Substitutions in a minibinder against a secreted protein

An aspartate on one loop of the target, a secreted protein, offers its negative charge beside a stretch of exposed backbone and small hydrophobic patches. Facing this site is a helical minibinder of 63 residues.

Target sequence: MRLTSLILALLPLSVTAAPVSWSSVEGNWQVVSVAVKAQPGQTYIARDPLFMGARLAFRPDGITWLRGTSERSINPATDNCRSKPRLTAANGSQQDADFRFKYGFNVMCGKNAWGPAPGAVLSILADGNARLFWDGAQLSLRRIK

Starting binder sequence: SHKEEAREAFRRAVAAIGEYSEEEFERILERRRAYGRLLGEDEDEVERELEKARRLYREAKAR

All structures and binding effects here are computed, not measured. Each mutant is compared with the baseline, the best design so far, and its substitutions are carried forward only if it improves on that design. Substitutions are always in the binder, and contact partners are always in the target.

The first mutant is H2Q. At the start of helix 1, H2 rests against target I45 and P49. The modelled interaction gets much stronger, and H2Q enters the baseline. Glutamine keeps the I45 contact and adds a hydrogen bond to the backbone of target R47, which probably helps fasten this end of the helix.

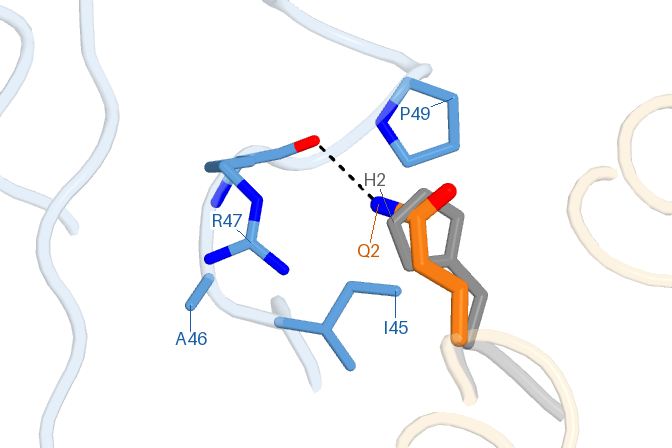
H2Q beside target I45, A46, R47 and P49, with the old side chain gray, the new one orange and target residues blue. Each close-up shows one of several predicted models, with close polar atoms joined by dashes; some don't hold up in repeat predictions, and the text doesn't count them.

R12K+R27K replaces R12 in helix 1, which lies against target A38, and R27 in helix 2, which grazes target D135. The pair is predicted to be deleterious. Neither lysine holds a lasting contact. Since the charge is conserved, arginine's reach or its flat guanidinium group may matter at one or both positions.

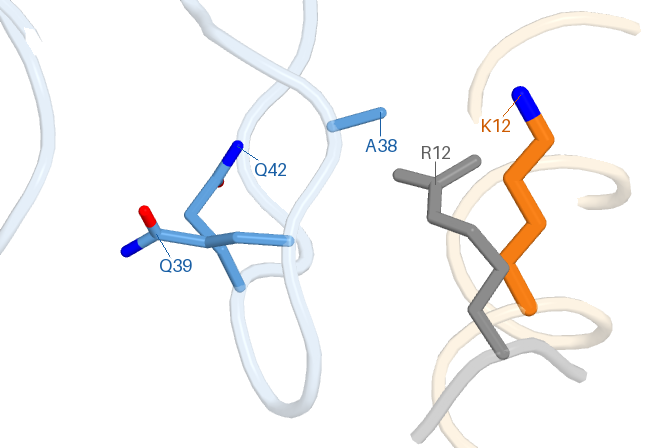
R12K with target A38, Q39 and Q42.

R31L changes a helix 2 arginine that hydrogen-bonds to target T43, Y44 and S73, touches L50 and forms a salt bridge with D135. The modelled interaction becomes far weaker, and no reliable bound arrangement emerges. Leucine can offer packing but none of those polar bonds, whose loss is the likely cause.

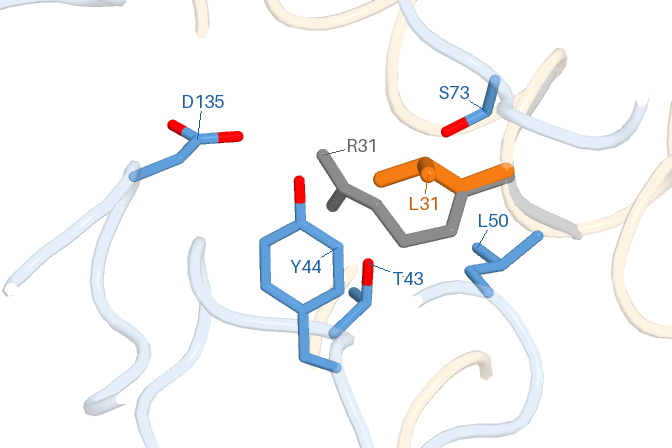
R31L laid onto the baseline pose, with target T43, Y44, L50, S73 and D135.

R27L puts leucine one turn earlier, where arginine only brushes target D135. This substitution is predicted to be deleterious. Leucine makes just a glancing contact with target R72. Even a loosely placed positive charge may be useful near the aspartate.

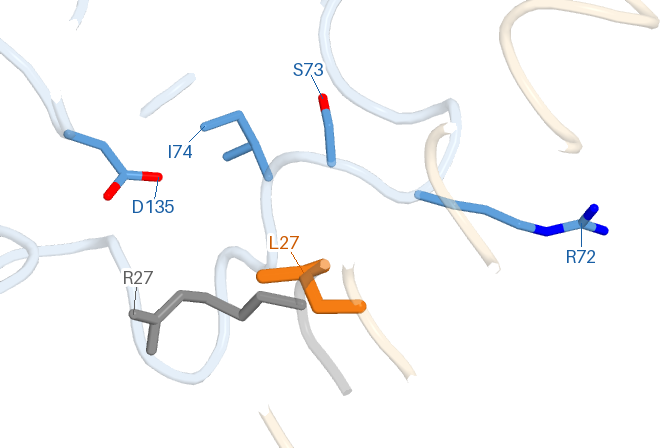
R27L with target R72, S73, I74 and D135.

In R12A+Y20M, the replaced residues are R12, against target A38, and the loop residue Y20, against target G41. The modelled interaction weakens. Alanine has no stable partner and methionine scarcely reaches G41, although binder A13 and I28 now meet that glycine. A flat ring may cover the exposed backbone better than a flexible chain, but the two effects cannot be separated.

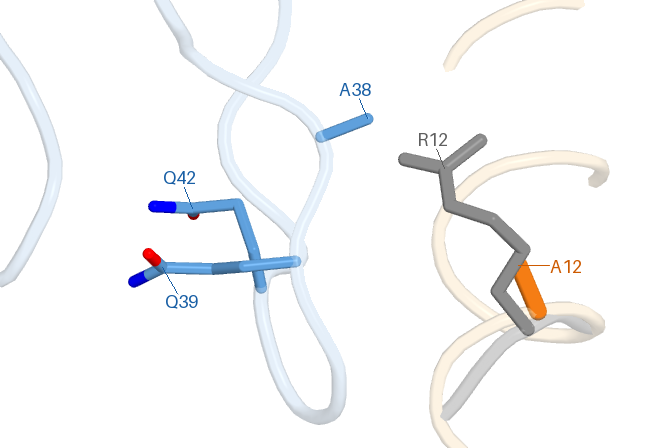
R12A with target A38, Q39 and Q42.

E5L+A13F alters helix 1, where E5 leans on target I45 and A13 skims target T43. The result is predicted to be neutral, so the baseline stands. Leucine retains the I45 contact and phenylalanine settles against T43. The extra hydrophobic surface brings no evident net gain, though opposing effects could be cancelling.

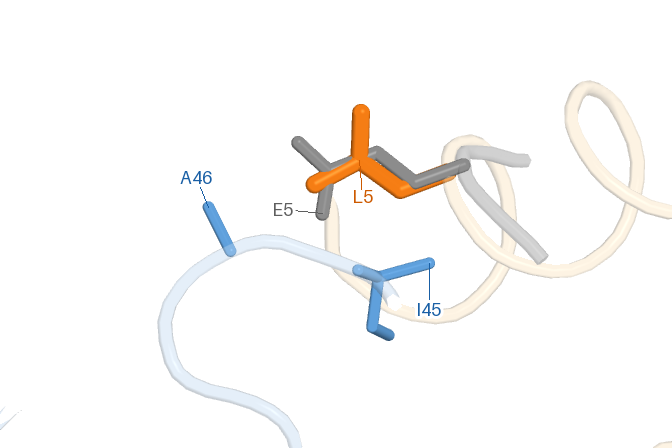
E5L with target I45 and A46.

R12T+E30S changes the arginine beside target A38 and a helix 2 glutamate with no persistent contact in this baseline. The modelled interaction gets weaker. Neither new side chain engages the target, and binder R31 loses its packing against target T43. Threonine may be too short to reach A38, but an indirect effect of E30S is also possible.

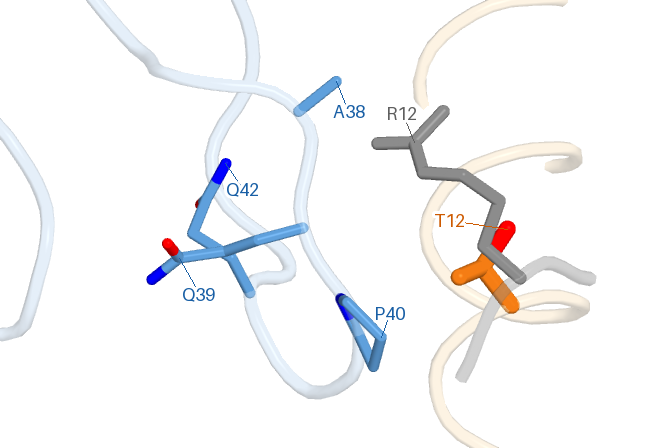
R12T with target A38, Q39, P40 and Q42.

E5T+I28S places small hydroxyl side chains where E5 meets target I45 and where I28, in helix 2, meets target T43. The combination is predicted to be strongly deleterious. The binder cannot be placed with confidence, leaving its new contacts unknown. Reduced packing is a plausible cause, as is the modest helix-forming tendency of threonine and serine.

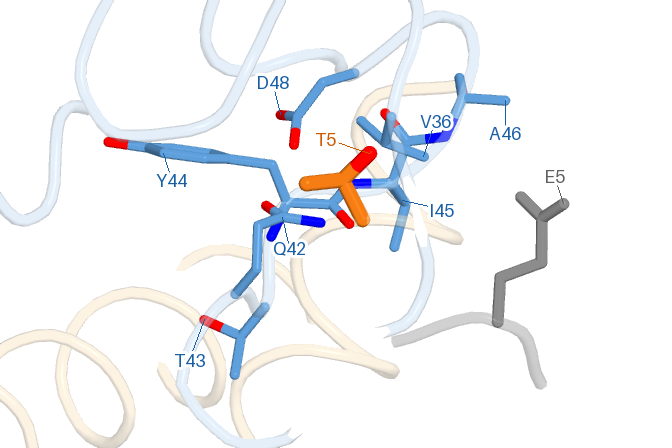
E5T laid onto the baseline pose, with target V36, Q42, T43, Y44, I45, A46 and D48.

R31H+Y35L changes neighbors on helix 2. R31 links target T43, Y44, S73 and D135, while Y35 hydrogen-bonds to target D48 and the T43 backbone and lies against I45, P49 and L50. The modelled interaction gets much weaker, with no dependable pose. Histidine is shorter than arginine and mostly uncharged, and leucine's side chain cannot hydrogen-bond, so both polar attachments probably suffer.

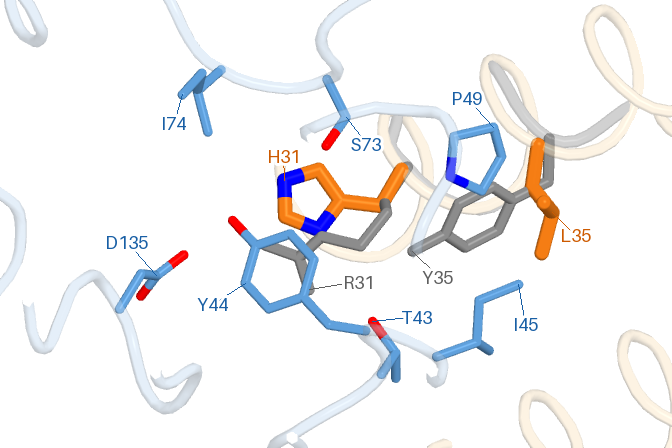
R31H+Y35L laid onto the baseline pose, with target T43, Y44, I45, P49, S73, I74 and D135.

R12M+R31M puts methionine in place of the arginine at target A38 and the arginine bridging target T43, Y44 and D135. This mutant is predicted to be highly deleterious, and its position on the target is uncertain. Methionine keeps much of arginine's length without its charge or hydrogen-bond donors. Together with R31L, this suggests that a hydrophobic chain is insufficient at position 31.

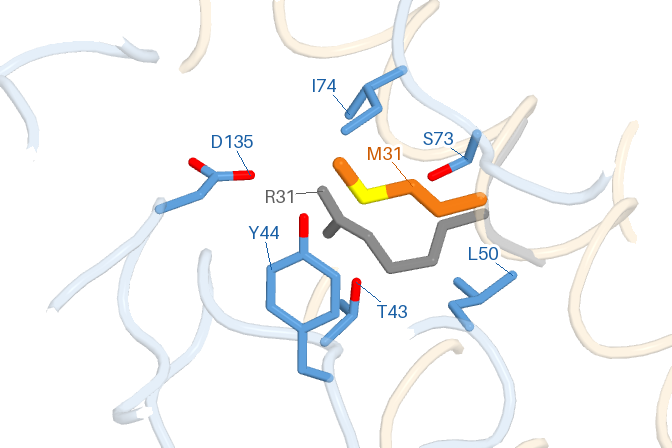
R31M laid onto the baseline pose, with target T43, Y44, L50, S73, I74 and D135.

Y20F+Y35H exchanges the tyrosine over target G41 and the tyrosine bonded to target T43 and D48. The modelled interaction gets stronger, and both substitutions join H2Q in the baseline. F20 covers target P40 as well as G41. H35 gives up the T43 bond but keeps the D48 bond and the L50 contact. Phenylalanine may suit the nonpolar proline ring, and histidine may be an adequate compact partner for D48, but neither can be credited alone.

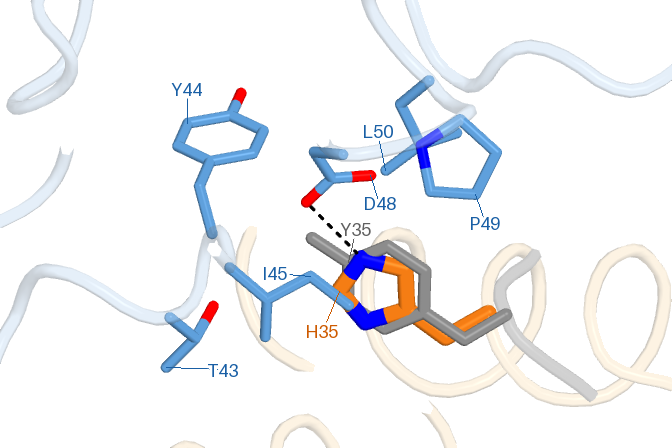
Y35H with target T43, Y44, I45, D48, P49 and L50.

A13E+I28F enlarges two residues that now touch the target lightly, A13 at target P40 and T43, and I28 at target G41 and T43. The change is predicted to be strongly deleterious. E13 hydrogen-bonds to the G41 backbone and F28 meets T43, but binder A16 and F20 lose target P40, and binder R12 loses target A38. The added bulk seems to disturb the surrounding fit.

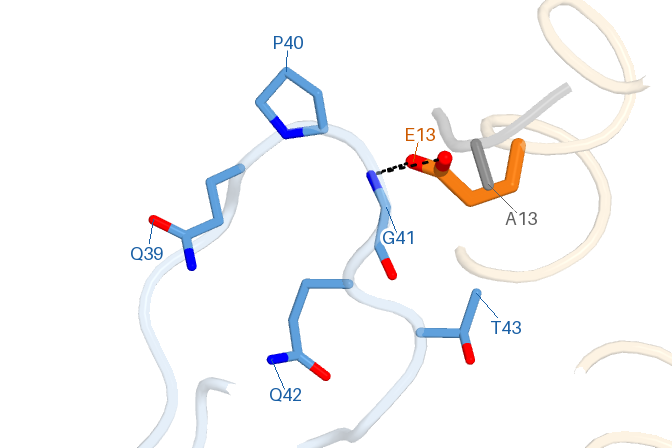
A13E with target Q39, P40, G41, Q42 and T43.

H35K replaces the histidine that bonds to target D48 and rests on L50. The modelled interaction weakens, even though lysine forms a salt bridge with D48 and a hydrogen bond to the target T43 backbone. Elsewhere, binder R12, A16 and R31 lose packing against target A38, P40 and T43, respectively. Accommodating a long, flexible cation may cost more than its new bonds return.

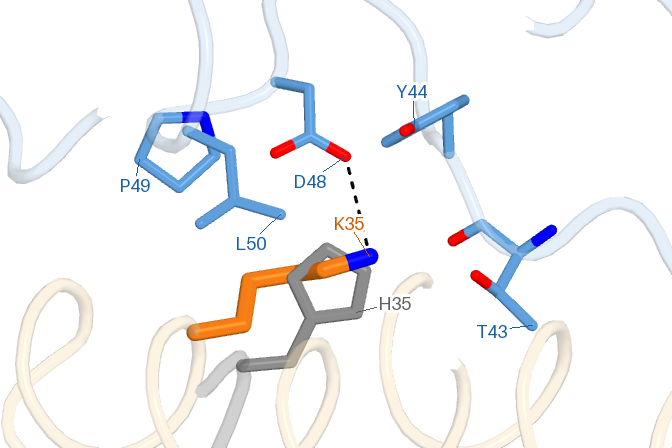
H35K with target T43, Y44, D48, P49 and L50.

A13P+I28L alters the alanine near target P40 and T43 and the isoleucine near target G41 and T43. A much weaker modelled interaction follows, without a trustworthy bound structure. Proline lacks the backbone hydrogen-bond donor that a helix needs and may distort helix 1, though the different branching of leucine could also contribute.

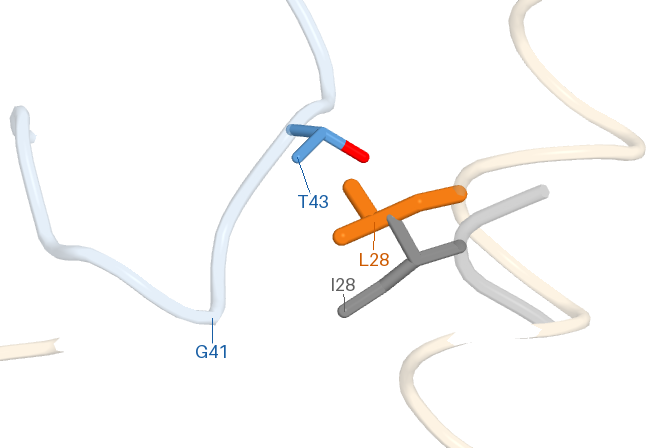
I28L laid onto the baseline pose, with target G41 and T43.

L38V+L39F lies farther along helix 2, where L38 contacts target P49, L50 and E71, and L39 just reaches P49. The pair is predicted to be beneficial and is added to the baseline. V38 keeps P49 and L50, while F39 sits against P49. Binder R31 gains a hydrogen bond to the target G41 backbone, although binder Q2 loses one to the target A46 backbone and binder R12 leaves target A38. A smaller residue beside an aromatic ring may fit the proline patch better.

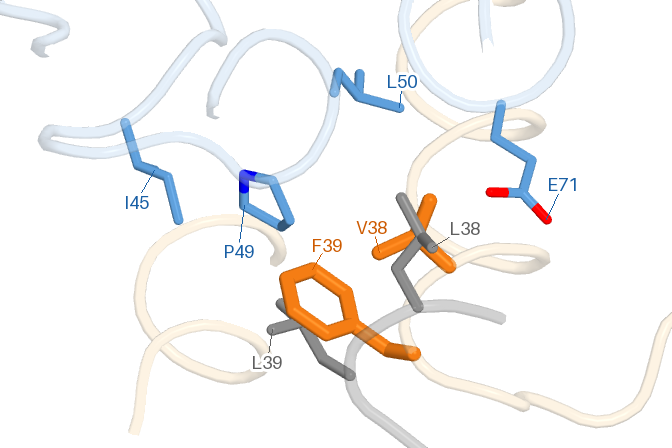
L38V+L39F with target I45, P49, L50 and E71.

F10I+E30D changes F10 in helix 1, in marginal contact with target T43, and E30, which in this baseline lies against target I74. The modelled interaction gets far weaker, and no convincing pose is found. Contacts cannot settle the cause. F10 may support the binder's own fold, while aspartate is shorter than glutamate and less suited to a helix.

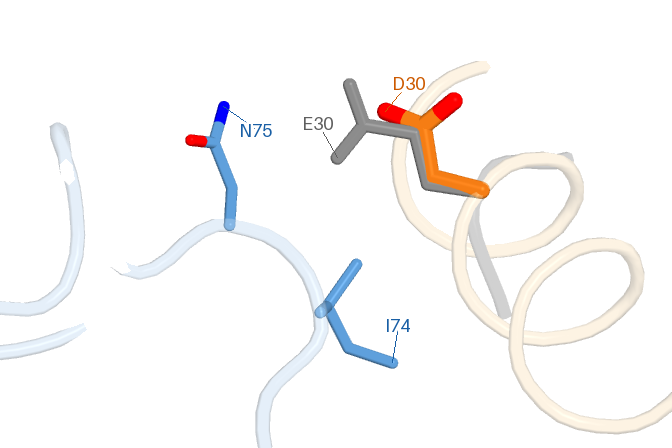
E30D laid onto the baseline pose, with target I74 and N75.

A13Y+R27Y replaces A13, which grazes target T43, and R27, which now lies along target I74 and P116 and forms salt bridges with D79 and D135. This mutant is predicted to be strongly deleterious. Y13 meets target G41 and T43 and Y27 meets I74 and D135, but the salt bridges vanish, the binder shifts, and its R31 loses the bond to G41. Lost charge pairing and crowding are both plausible causes.

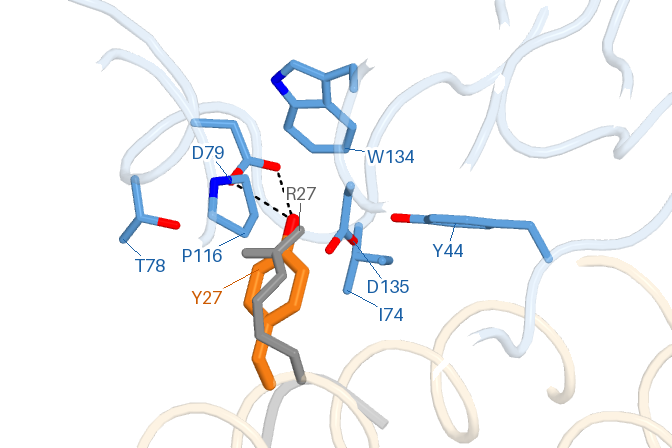
R27Y with target Y44, I74, T78, D79, P116, W134 and D135.

A13Y+H35R combines the same change near target T43 with replacement of the histidine at target D48 and L50. The modelled interaction becomes much weaker. Y13 contacts T43, and R35 forms a salt bridge with D48 and bonds to the T43 backbone. However, the binder moves, and its R27, R31 and A34 lose contacts with target D79, G41 and L50, respectively. As with H35K, a new salt bridge appears not to repay losses elsewhere, though Y13 may share responsibility.

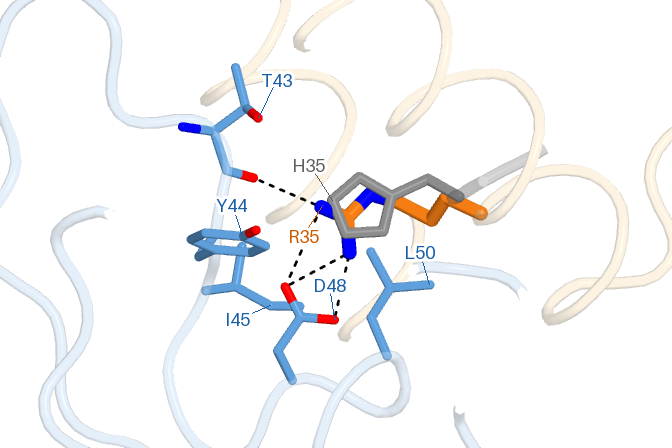
H35R with target T43, Y44, I45, D48 and L50.

The best design overall is H2Q+Y20F+Y35H+L38V+L39F. Its modelled interaction is much stronger than that of the starting binder, and its interface is predicted with confidence.

Final binder sequence: SQKEEAREAFRRAVAAIGEFSEEEFERILERRRAHGRVFGEDEDEVERELEKARRLYREAKAR

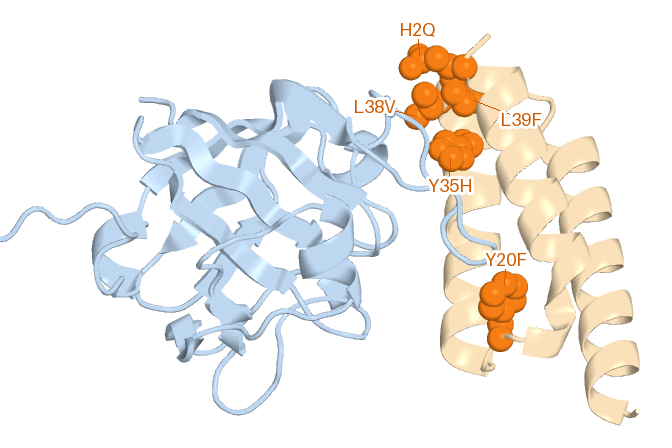
The final complex, with the target pale blue, the binder pale orange and side chains that differ from the start as orange spheres.

The predictions favor arginines at binder positions 27 and 31. R27 pairs with target D79 and D135, while R31 ties D135 to the target loop at G41, T43 and Y44. Leucine at either position weakens the modelled interaction, especially at 31. At position 35, they favor a ring that can hydrogen-bond to target D48, such as histidine or tyrosine, over lysine or arginine.

Around this polar center, they favor glutamine at position 2 for the target R47 backbone, the only gain traced to a single substitution. Binder E5, A6 and A9 supply packing along target I45 and T43, and binder E30 and A34 cover target I74. Phenylalanine at 20 suits target P40 and G41, and valine at 38 with phenylalanine at 39 suits target P49 and L50, although the evidence for these comes from paired changes.

Also on paired evidence, the predictions favor keeping F10, R12, A13 and I28 in the binder, and give no support to bulk or proline at position 13. Above all, they argue against removing the central arginines, or adding a salt bridge or hydrogen bond at the expense of the fit across the rest of the site.